Biochemist: The surface our binder covers is mostly loops, with a few helix and strand residues at its edges. It mixes aromatic side chains, acidic ones and exposed backbone. It belongs to a Cache domain-containing protein from Nocardioidaceae, and the stretch we are working with may be one domain of it. Target sequence: MARTSTAPTAPHDPKVAADVEAVIATLGGMVEAAFHVVDQIAGLVARQVGGPGARTRARLAGVEDLAGSYVGDSQHPVRGAGFVAAVGFLVDQPWWLEWFAAGEDGRSHRMVSQTDPDGAGFYDYEFLPWYVVPRDTGHRHVTGPYIDYVCTDDYNMTYTAPVVLEGRFAGVAGADVGVQTAESILMPSLRAASRRVAVVNQQGRVVASNSGRHLCGDLVSDVDVPALWERPSPALHVLPGLPLGVLELGS
The binder is a 66-residue minibinder, and the working design begins as this sequence: SKTKRKIESAYDMFLIFLDYIQKKAVEDGLSEEEVEEYIERNLEKFLALVKKILKRGIENGDDDDD

The two are predicted to dock like this:
Amino acid sequence: MARTSTAPTAPHDPKVAADVEAVIATLGGMVEAAFHVVDQIAGLVARQVGGPGARTRARLAGVEDLAGSYVGDSQHPVRGAGFVAAVGFLVDQPWWLEWFAAGEDGRSHRMVSQTDPDGAGFYDYEFLPWYVVPRDTGHRHVTGPYIDYVCTDDYNMTYTAPVVLEGRFAGVAGADVGVQTAESILMPSLRAASRRVAVVNQQGRVVASNSGRHLCGDLVSDVDVPALWERPSPALHVLPGLPLGVLELGS
Amino acid sequence: SKTKRKIESAYDMFLIFLDYIQKKAVEDGLSEEEVEEYIERNLEKFLALVKKILKRGIENGDDDDD
């Protein structure tokens, strides 16, 4: 006898399930496209600075062209990308971001930030989740939606993975997707879904939804989203290993 | 409001920093003065961000549900 179940007569609504699955698939595709960029930068950095010799900014020279090829492509969702060095990793610059972002002209530009700890506006990235979580866990991470005063005063999503050389943390490779771009990518599947759903992070902050009561940056208050992350729920569909998911909202 | 949500998101990052500095103080043996200096610098950054968000909200006519 085959292992096919004859059991539950309780109906599944394939339309509702397929609608939610489409949102999950779109979210997953966007996330993996961003991590593809991250992984390419991580591999380049490992090759360029993994060998013998002083670890200097000069050994990051290939990052500009690689990151720029994505950031400068108007058809690609990534609008920022690069490598952020672990504090003290580079002998000539203890704090350093090799980072490139799309300008208003659609071209890749090097980000300028204050990296002198004594300078006004010093960018202390050592506490930011996109740096800290990969460093401490050894796993990739998605941070956001959040606002970063260095890059923009609007919502961003940052995708990072640790670069580890000879068992030691060298820094993070990363990519940014603005929330407006994320909404544009997600909205066709969100609009087509028959149920109300929201893309949320682990704290319950909304990235995008098909509900007028759940705007980007809103904290979902009618459900305890952090608690749902700890216990399996049919209402929450988590991307494996990431603090991002699709929440089915009540009517 | 959109302005309020942005300020809340900026404040989330400052709270994360406070948790971080507690760990760093223990792990790195930071003095009370070193911890205070880190907090002061990051408070200044947070306030600058809040001011920028508020200014942008005033200029753009933020729509407030409250």

Structural biologist: One caution first: the structures and the binding effects we discuss are all model predictions, and an experiment could disagree with any of them. In the starting model, helix 1 of the binder crosses the site with R5, S9, M13, I16, F17 and Y20, while helix 2 adds K45, L49 and R56.

Biochemist: Start with R56K, then. R56 is on helix 2, lying against the target's D153 and forming a salt bridge with it. What is the binding consequence of the substitution?

Structural biologist: Predicted binding is essentially unaltered, so the working design keeps R56. K56 makes no steady contact with the target, while the binder's R41 gains a side-chain hydrogen bond to the backbone of the target's P117. The D153 salt bridge is probably not worth much here.

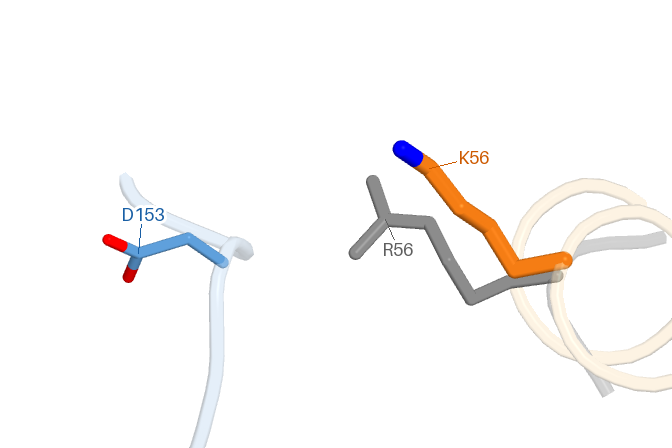
Close-up of R56K, with the old side chain in gray, the new one in orange and the target's D153 in blue. These views use one predicted model apiece and draw its polar contacts as dashes; some don't hold up in repeat predictions, and the text doesn't count them.

Biochemist: Next is R5I, near the start of helix 1. R5 forms a salt bridge with the target's D218, lies against L215 and D218, and its own backbone hydrogen-bonds to Y155. Is it true that R5I would leave binding unaffected?

Structural biologist: No, binding is predicted to drop, so R5 stays. The model doesn't settle where I5 sits. A likely reason is charge: isoleucine has none to offer D218.

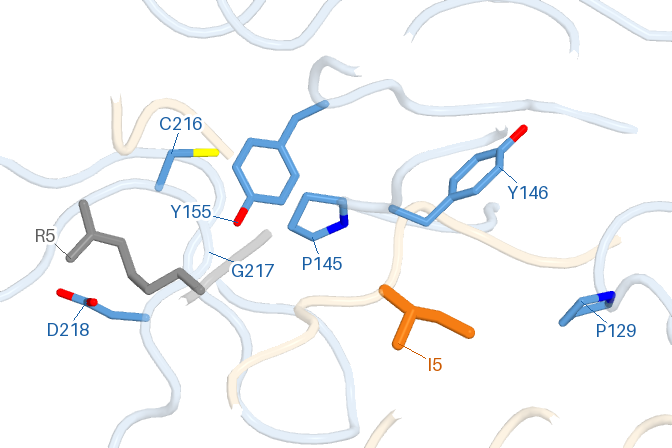
Close-up of R5I, the variant laid onto the earlier design's pose, with target residues P129, P145, Y146, Y155, C216, G217 and D218.

Biochemist: Now a triple mutant on helix 1, I16A/F17A/Y20F. I16 rests on the target's P129, F17 on F127, and Y20 touches F127 while hydrogen-bonding to E126. Does binding survive intact?

Structural biologist: No, the prediction is that it weakens, and the working design stays as it was. None of the three new side chains has a clear position. The mutant gives up a good deal of nonpolar surface, which may be the cause, but it can't say which substitution matters.

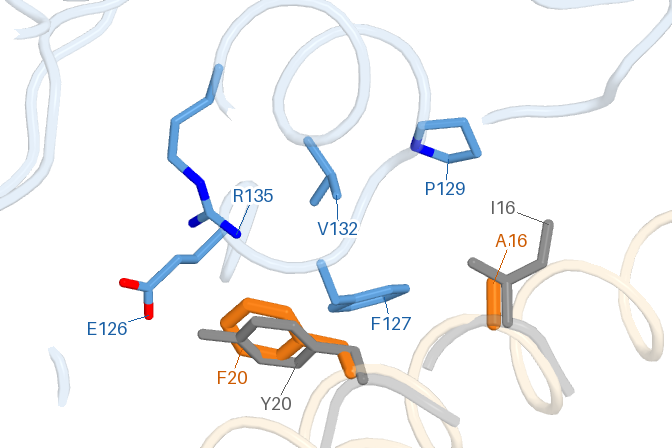
Close-up of Y20F and I16A, the variant laid onto the earlier design's pose, with target residues E126, F127, P129, V132 and R135.

Biochemist: Take position 20 alone, with Y20P. The tyrosine has the contacts I just gave, to the target's F127 and E126. Good idea or bad idea for binding?

Structural biologist: A bad idea, by the prediction: binding drops, and Y20 stays. P20 has no dependable placement in the model. Proline tends to disrupt a helix, and this one sits in the middle of helix 1, so the damage may reach beyond the lost side chain.

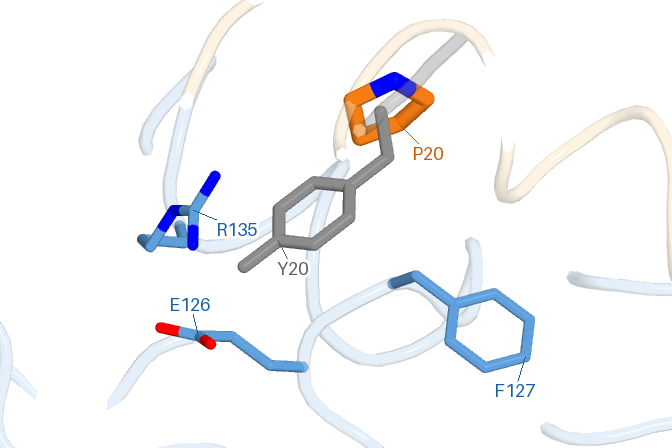
Close-up of Y20P, the variant laid onto the earlier design's pose, with target residues E126, F127 and R135.

Biochemist: And Y20F, which keeps the ring but removes the hydroxyl that can hydrogen-bond to the target's E126? Does it weaken the interaction?

Structural biologist: No, the interaction is predicted to be essentially unaffected, and the working design keeps its tyrosine. The model is unsure where F20 lies, so I can't list contacts for it. The result does suggest that the E126 hydrogen bond is dispensable. It also makes Y20F alone an unlikely culprit in the triple mutant, leaving I16A, F17A or the combination.

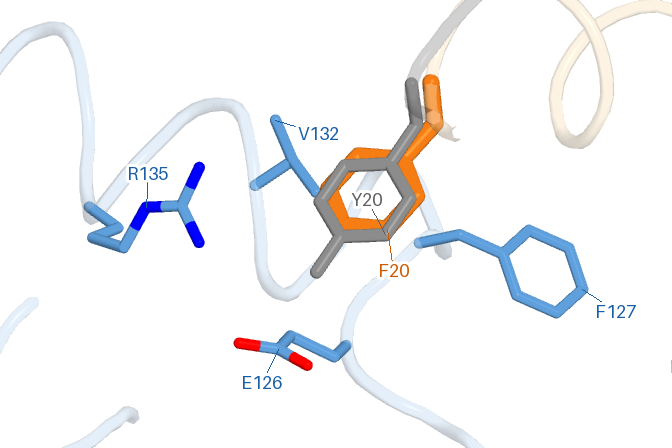
Close-up of Y20F, with target residues E126, F127, V132 and R135.

Biochemist: Back to position 5, this time R5Y. The arginine still has its salt bridge to the target's D218 and its contact with L215. What does the substitution do to binding?

Structural biologist: Binding is predicted to be reduced, so the arginine stays again. Y5 has no settled position. Tyrosine is large and can hydrogen-bond, but like isoleucine it lacks the positive charge, which fits both results.

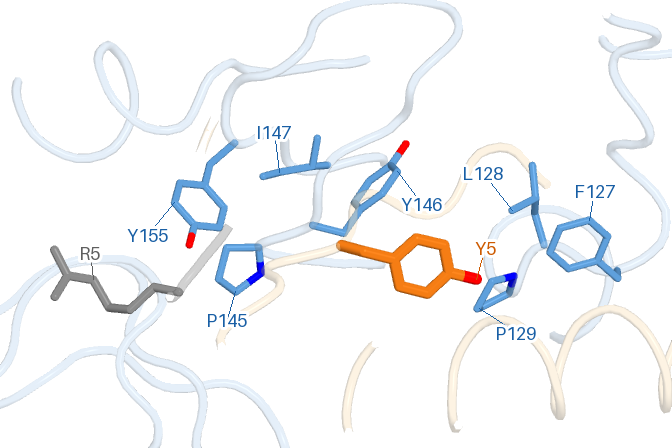
Close-up of R5Y, the variant laid onto the earlier design's pose, with target residues F127, L128, P129, P145, Y146, I147 and Y155.

Biochemist: Another triple mutant, D12E/R41M/R56E. D12, on helix 1, forms a salt bridge with the target's R205. On helix 2, R41 only grazes P117, and R56 pairs with D153. Is it true that binding would be unaffected?

Structural biologist: Yes, essentially unaffected in the prediction, and none of the three is carried forward. E12 keeps the salt bridge to R205, though the binder's E8 loses its own. M41 makes only a slight contact with F122. E56 puts a negative charge beside the negative D153, yet no net cost appears, which fits R56K in suggesting that position 56 carries little weight.

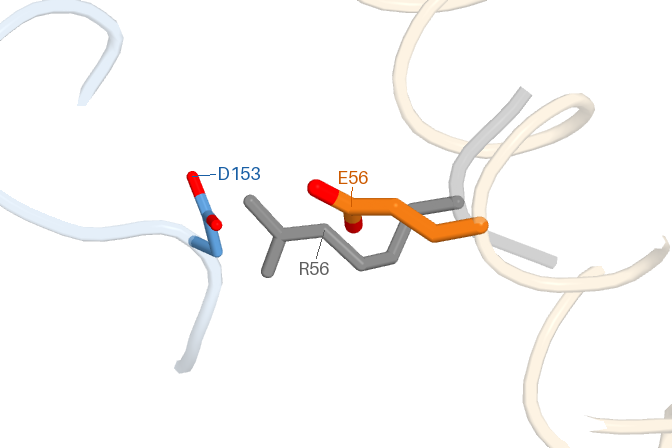
Close-up of R56E, with the target's D153.

Biochemist: S9V next. S9 is on helix 1, and its one listed contact is with the target's Y155. Does binding survive that substitution intact?

Structural biologist: Yes, and it is predicted to improve by a large margin, so S9V joins the working design. V9 reaches Y146, Y155, R205 and G217. Elsewhere, M13 now touches T143, and the side chains of K6 and K52 hydrogen-bond to the backbone of T152 and Y149. In exchange, R5's backbone hydrogen bond to Y155, E8's salt bridge with R205 and K45's contact with Y149 are gone. The likely reason is that valine offers more nonpolar surface than serine, here facing two tyrosines.

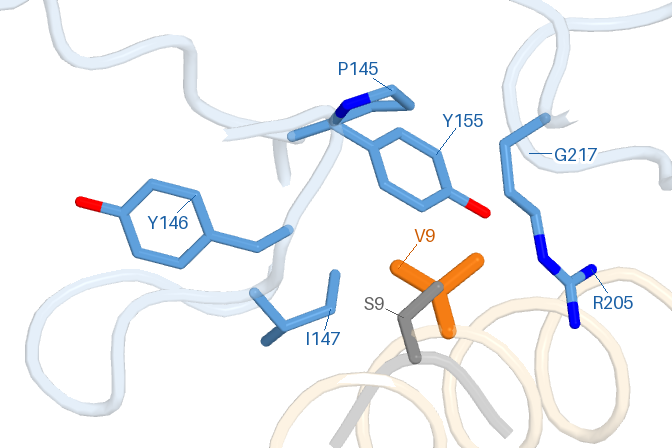
Close-up of S9V, with target residues P145, Y146, I147, Y155, R205 and G217.

Biochemist: With V9 in place, try N42Q. N42 is on helix 2 and has no steady contact with the target. Good idea or bad idea?

Structural biologist: Neither, really; predicted binding holds steady, and N42 stays. Q42 finds no steady contact either. Other contacts trade places: K6 hydrogen-bonds to the backbone of D153 instead of T152, R41 to that of P117, and K45 returns to Y149, while M13 loses T143 and K52 loses the Y149 backbone. These changes seem to cancel out.

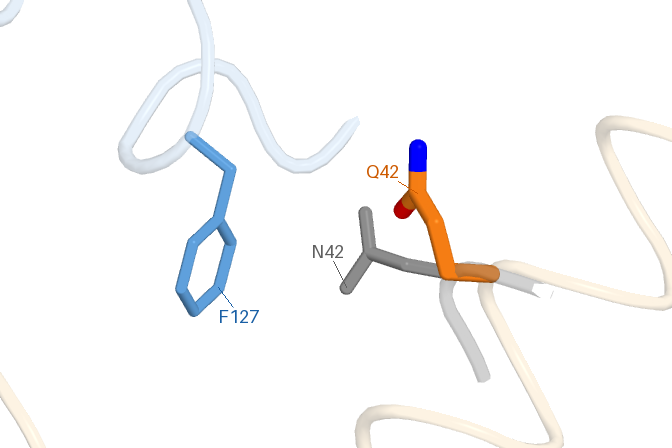
Close-up of N42Q, with the target's F127.

Biochemist: I21E, on helix 1. I21 lies against the target's F127. Does the substitution weaken the interaction?

Structural biologist: Yes, the prediction is a severe loss, and I21 stays. E21 has no reliable position. A charged side chain is a poor replacement for a nonpolar one against an aromatic ring, and the target's acidic E126 is close by.

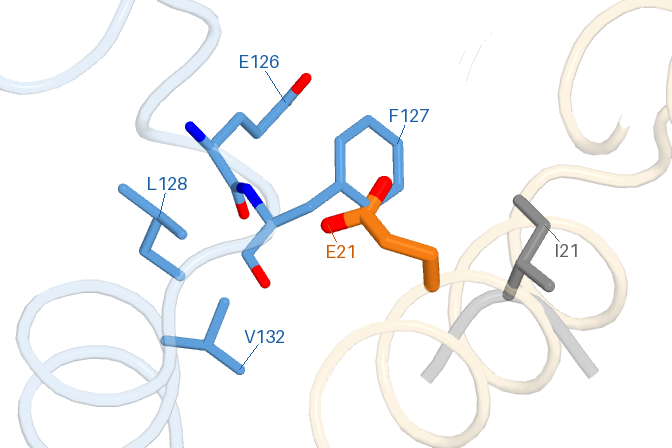
Close-up of I21E, the variant laid onto the earlier design's pose, with target residues E126, F127, L128 and V132.

Biochemist: K24R looks conservative on paper. K24 sits further along helix 1, where it touches the target's F127 in the working design. What is the consequence for binding?

Structural biologist: Binding is predicted to be strongly reduced, so K24 stays. The model can't place R24 clearly. The positive charge is kept, so loss of charge can't be the reason, and the contacts don't explain the result.

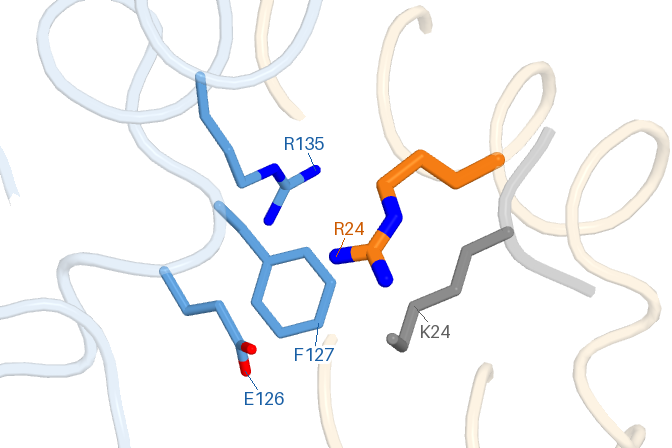
Close-up of K24R, with target residues E126, F127 and R135.

Biochemist: Now R5Q/E8R/V9I, all on helix 1. R5 has its salt bridge to the target's D218 and touches L215 and G217, E8 is only lightly in contact with R205, and V9 covers Y146, Y155, R205 and G217. Would binding be unaffected?

Structural biologist: No, it is predicted to drop sharply, and the working design is unchanged. None of the new side chains has a clear position. Losing the charge at position 5 is a reasonable suspect, since both earlier R5 substitutions also did worse, but this mutant can't separate it from E8R or V9I.

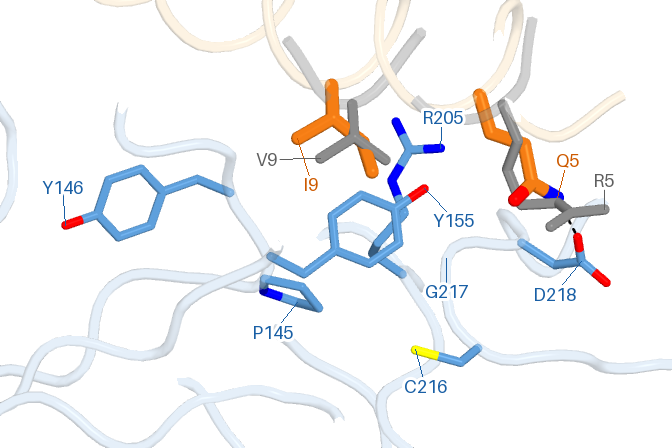
Close-up of V9I and R5Q, with target residues P145, Y146, Y155, R205, C216, G217 and D218.

Biochemist: F17A/N42Q/K45M spans both helices. F17 lies on the target's F127, N42 has no steady contact, and the side chain of K45 hydrogen-bonds to the backbone of F122. Does binding survive intact?

Structural biologist: Yes, and it is predicted to improve plainly, so all three substitutions join the working design. A17 still touches F127. Q42 now contacts F127 and hydrogen-bonds to the backbone of D124, and M45 covers Y123, D124, L128 and Y149. R41 also gains F122 and D124, while K52 loses a hydrogen bond to the backbone of V150. Methionine's nonpolar side chain suits this partly aromatic patch, which may help. N42Q was neutral alone, but F17A and K45M have not been isolated, so the credit is shared.

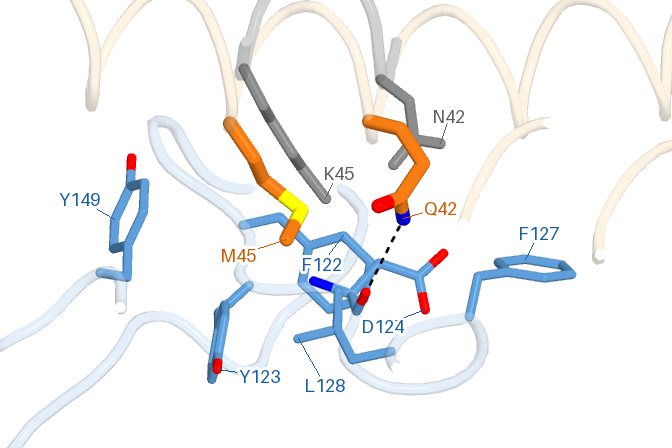
Close-up of K45M and N42Q, with target residues F122, Y123, D124, F127, L128 and Y149.

Biochemist: On that background, E8A/M13N/I16A. E8 has only a slight contact with the target's R205, M13 touches L128, P129, T143 and Y146, and I16 rests on P129. Good idea or bad idea?

Structural biologist: A bad idea; predicted binding falls a long way, and the working design holds. None of the replacements is clearly placed. M13N and I16A both remove nonpolar surface from the middle of the contact, a plausible cause, though the mutant doesn't show which one matters more.

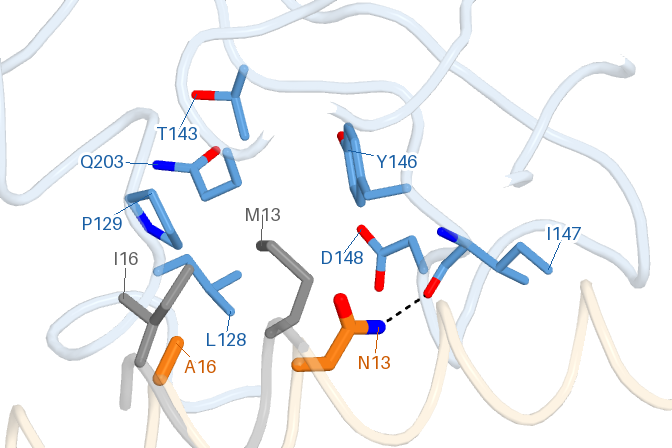
Close-up of M13N and I16A, with target residues L128, P129, T143, Y146, I147, D148 and Q203.

Biochemist: R56I returns to helix 2, where R56 again pairs with the target's D153. Does it weaken the interaction?

Structural biologist: No, the interaction is predicted to be essentially unaffected, and R56 stays. I56 makes no steady contact. Lysine, glutamate and isoleucine have now all been tolerated here, glutamate as part of a triple mutant, so the salt bridge to D153 seems to add little.

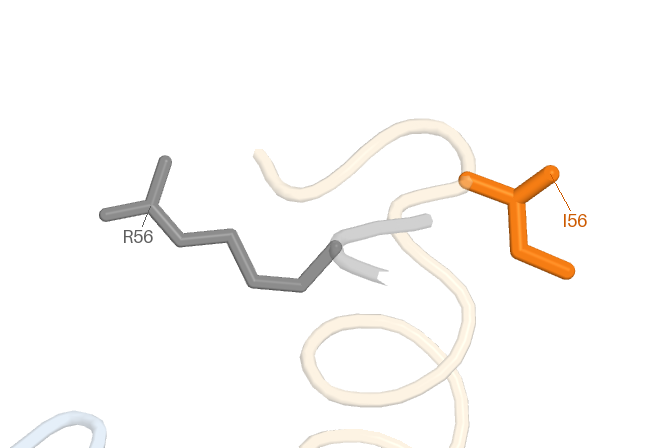
Close-up of R56I, the old binder laid onto the new pose, where no target residue is close enough to be drawn.

Biochemist: So which design comes out best?

Structural biologist: The one carrying S9V/F17A/N42Q/K45M, predicted to bind far better than the starting design. Final sequence: SKTKRKIEVAYDMFLIALDYIQKKAVEDGLSEEEVEEYIERQLEMFLALVKKILKRGIENGDDDDD

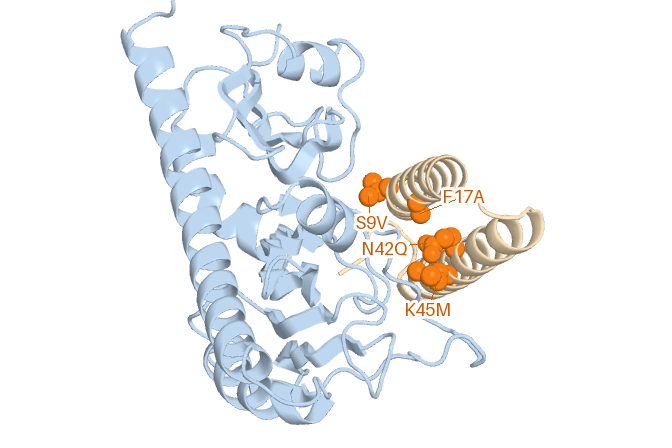
The whole final complex, target in pale blue and binder in pale orange, with the side chains that differ from the start shown as orange spheres.

Biochemist: What does this target want from a binder, then?

Structural biologist: The predictions favor a nonpolar face on helix 1. Valine at 9 sits against Y146 and Y155, and is the clearest single gain. M13 and I16 cover P129 and its neighbors, and were only ever changed in groups, always with a predicted loss. I21 meets F127 and should not become acidic. Position 20 accepts phenylalanine in place of tyrosine, but not proline.

Biochemist: And the charged positions?

Structural biologist: They favor arginine at 5, facing D218: isoleucine and tyrosine each did worse, as did the group containing glutamine. An acid at 12 can pair with R205. Keep lysine at 24, even though we can't explain why arginine fares so badly. Position 56 looks free to vary.

Biochemist: What about helix 2?

Structural biologist: Methionine at 45 and glutamine at 42 look good beside F127, L128 and Y149, together with alanine at 17, but that is a lesson about the group. The things to avoid are an uncharged side chain at 5, an acid facing F127 and a proline within helix 1.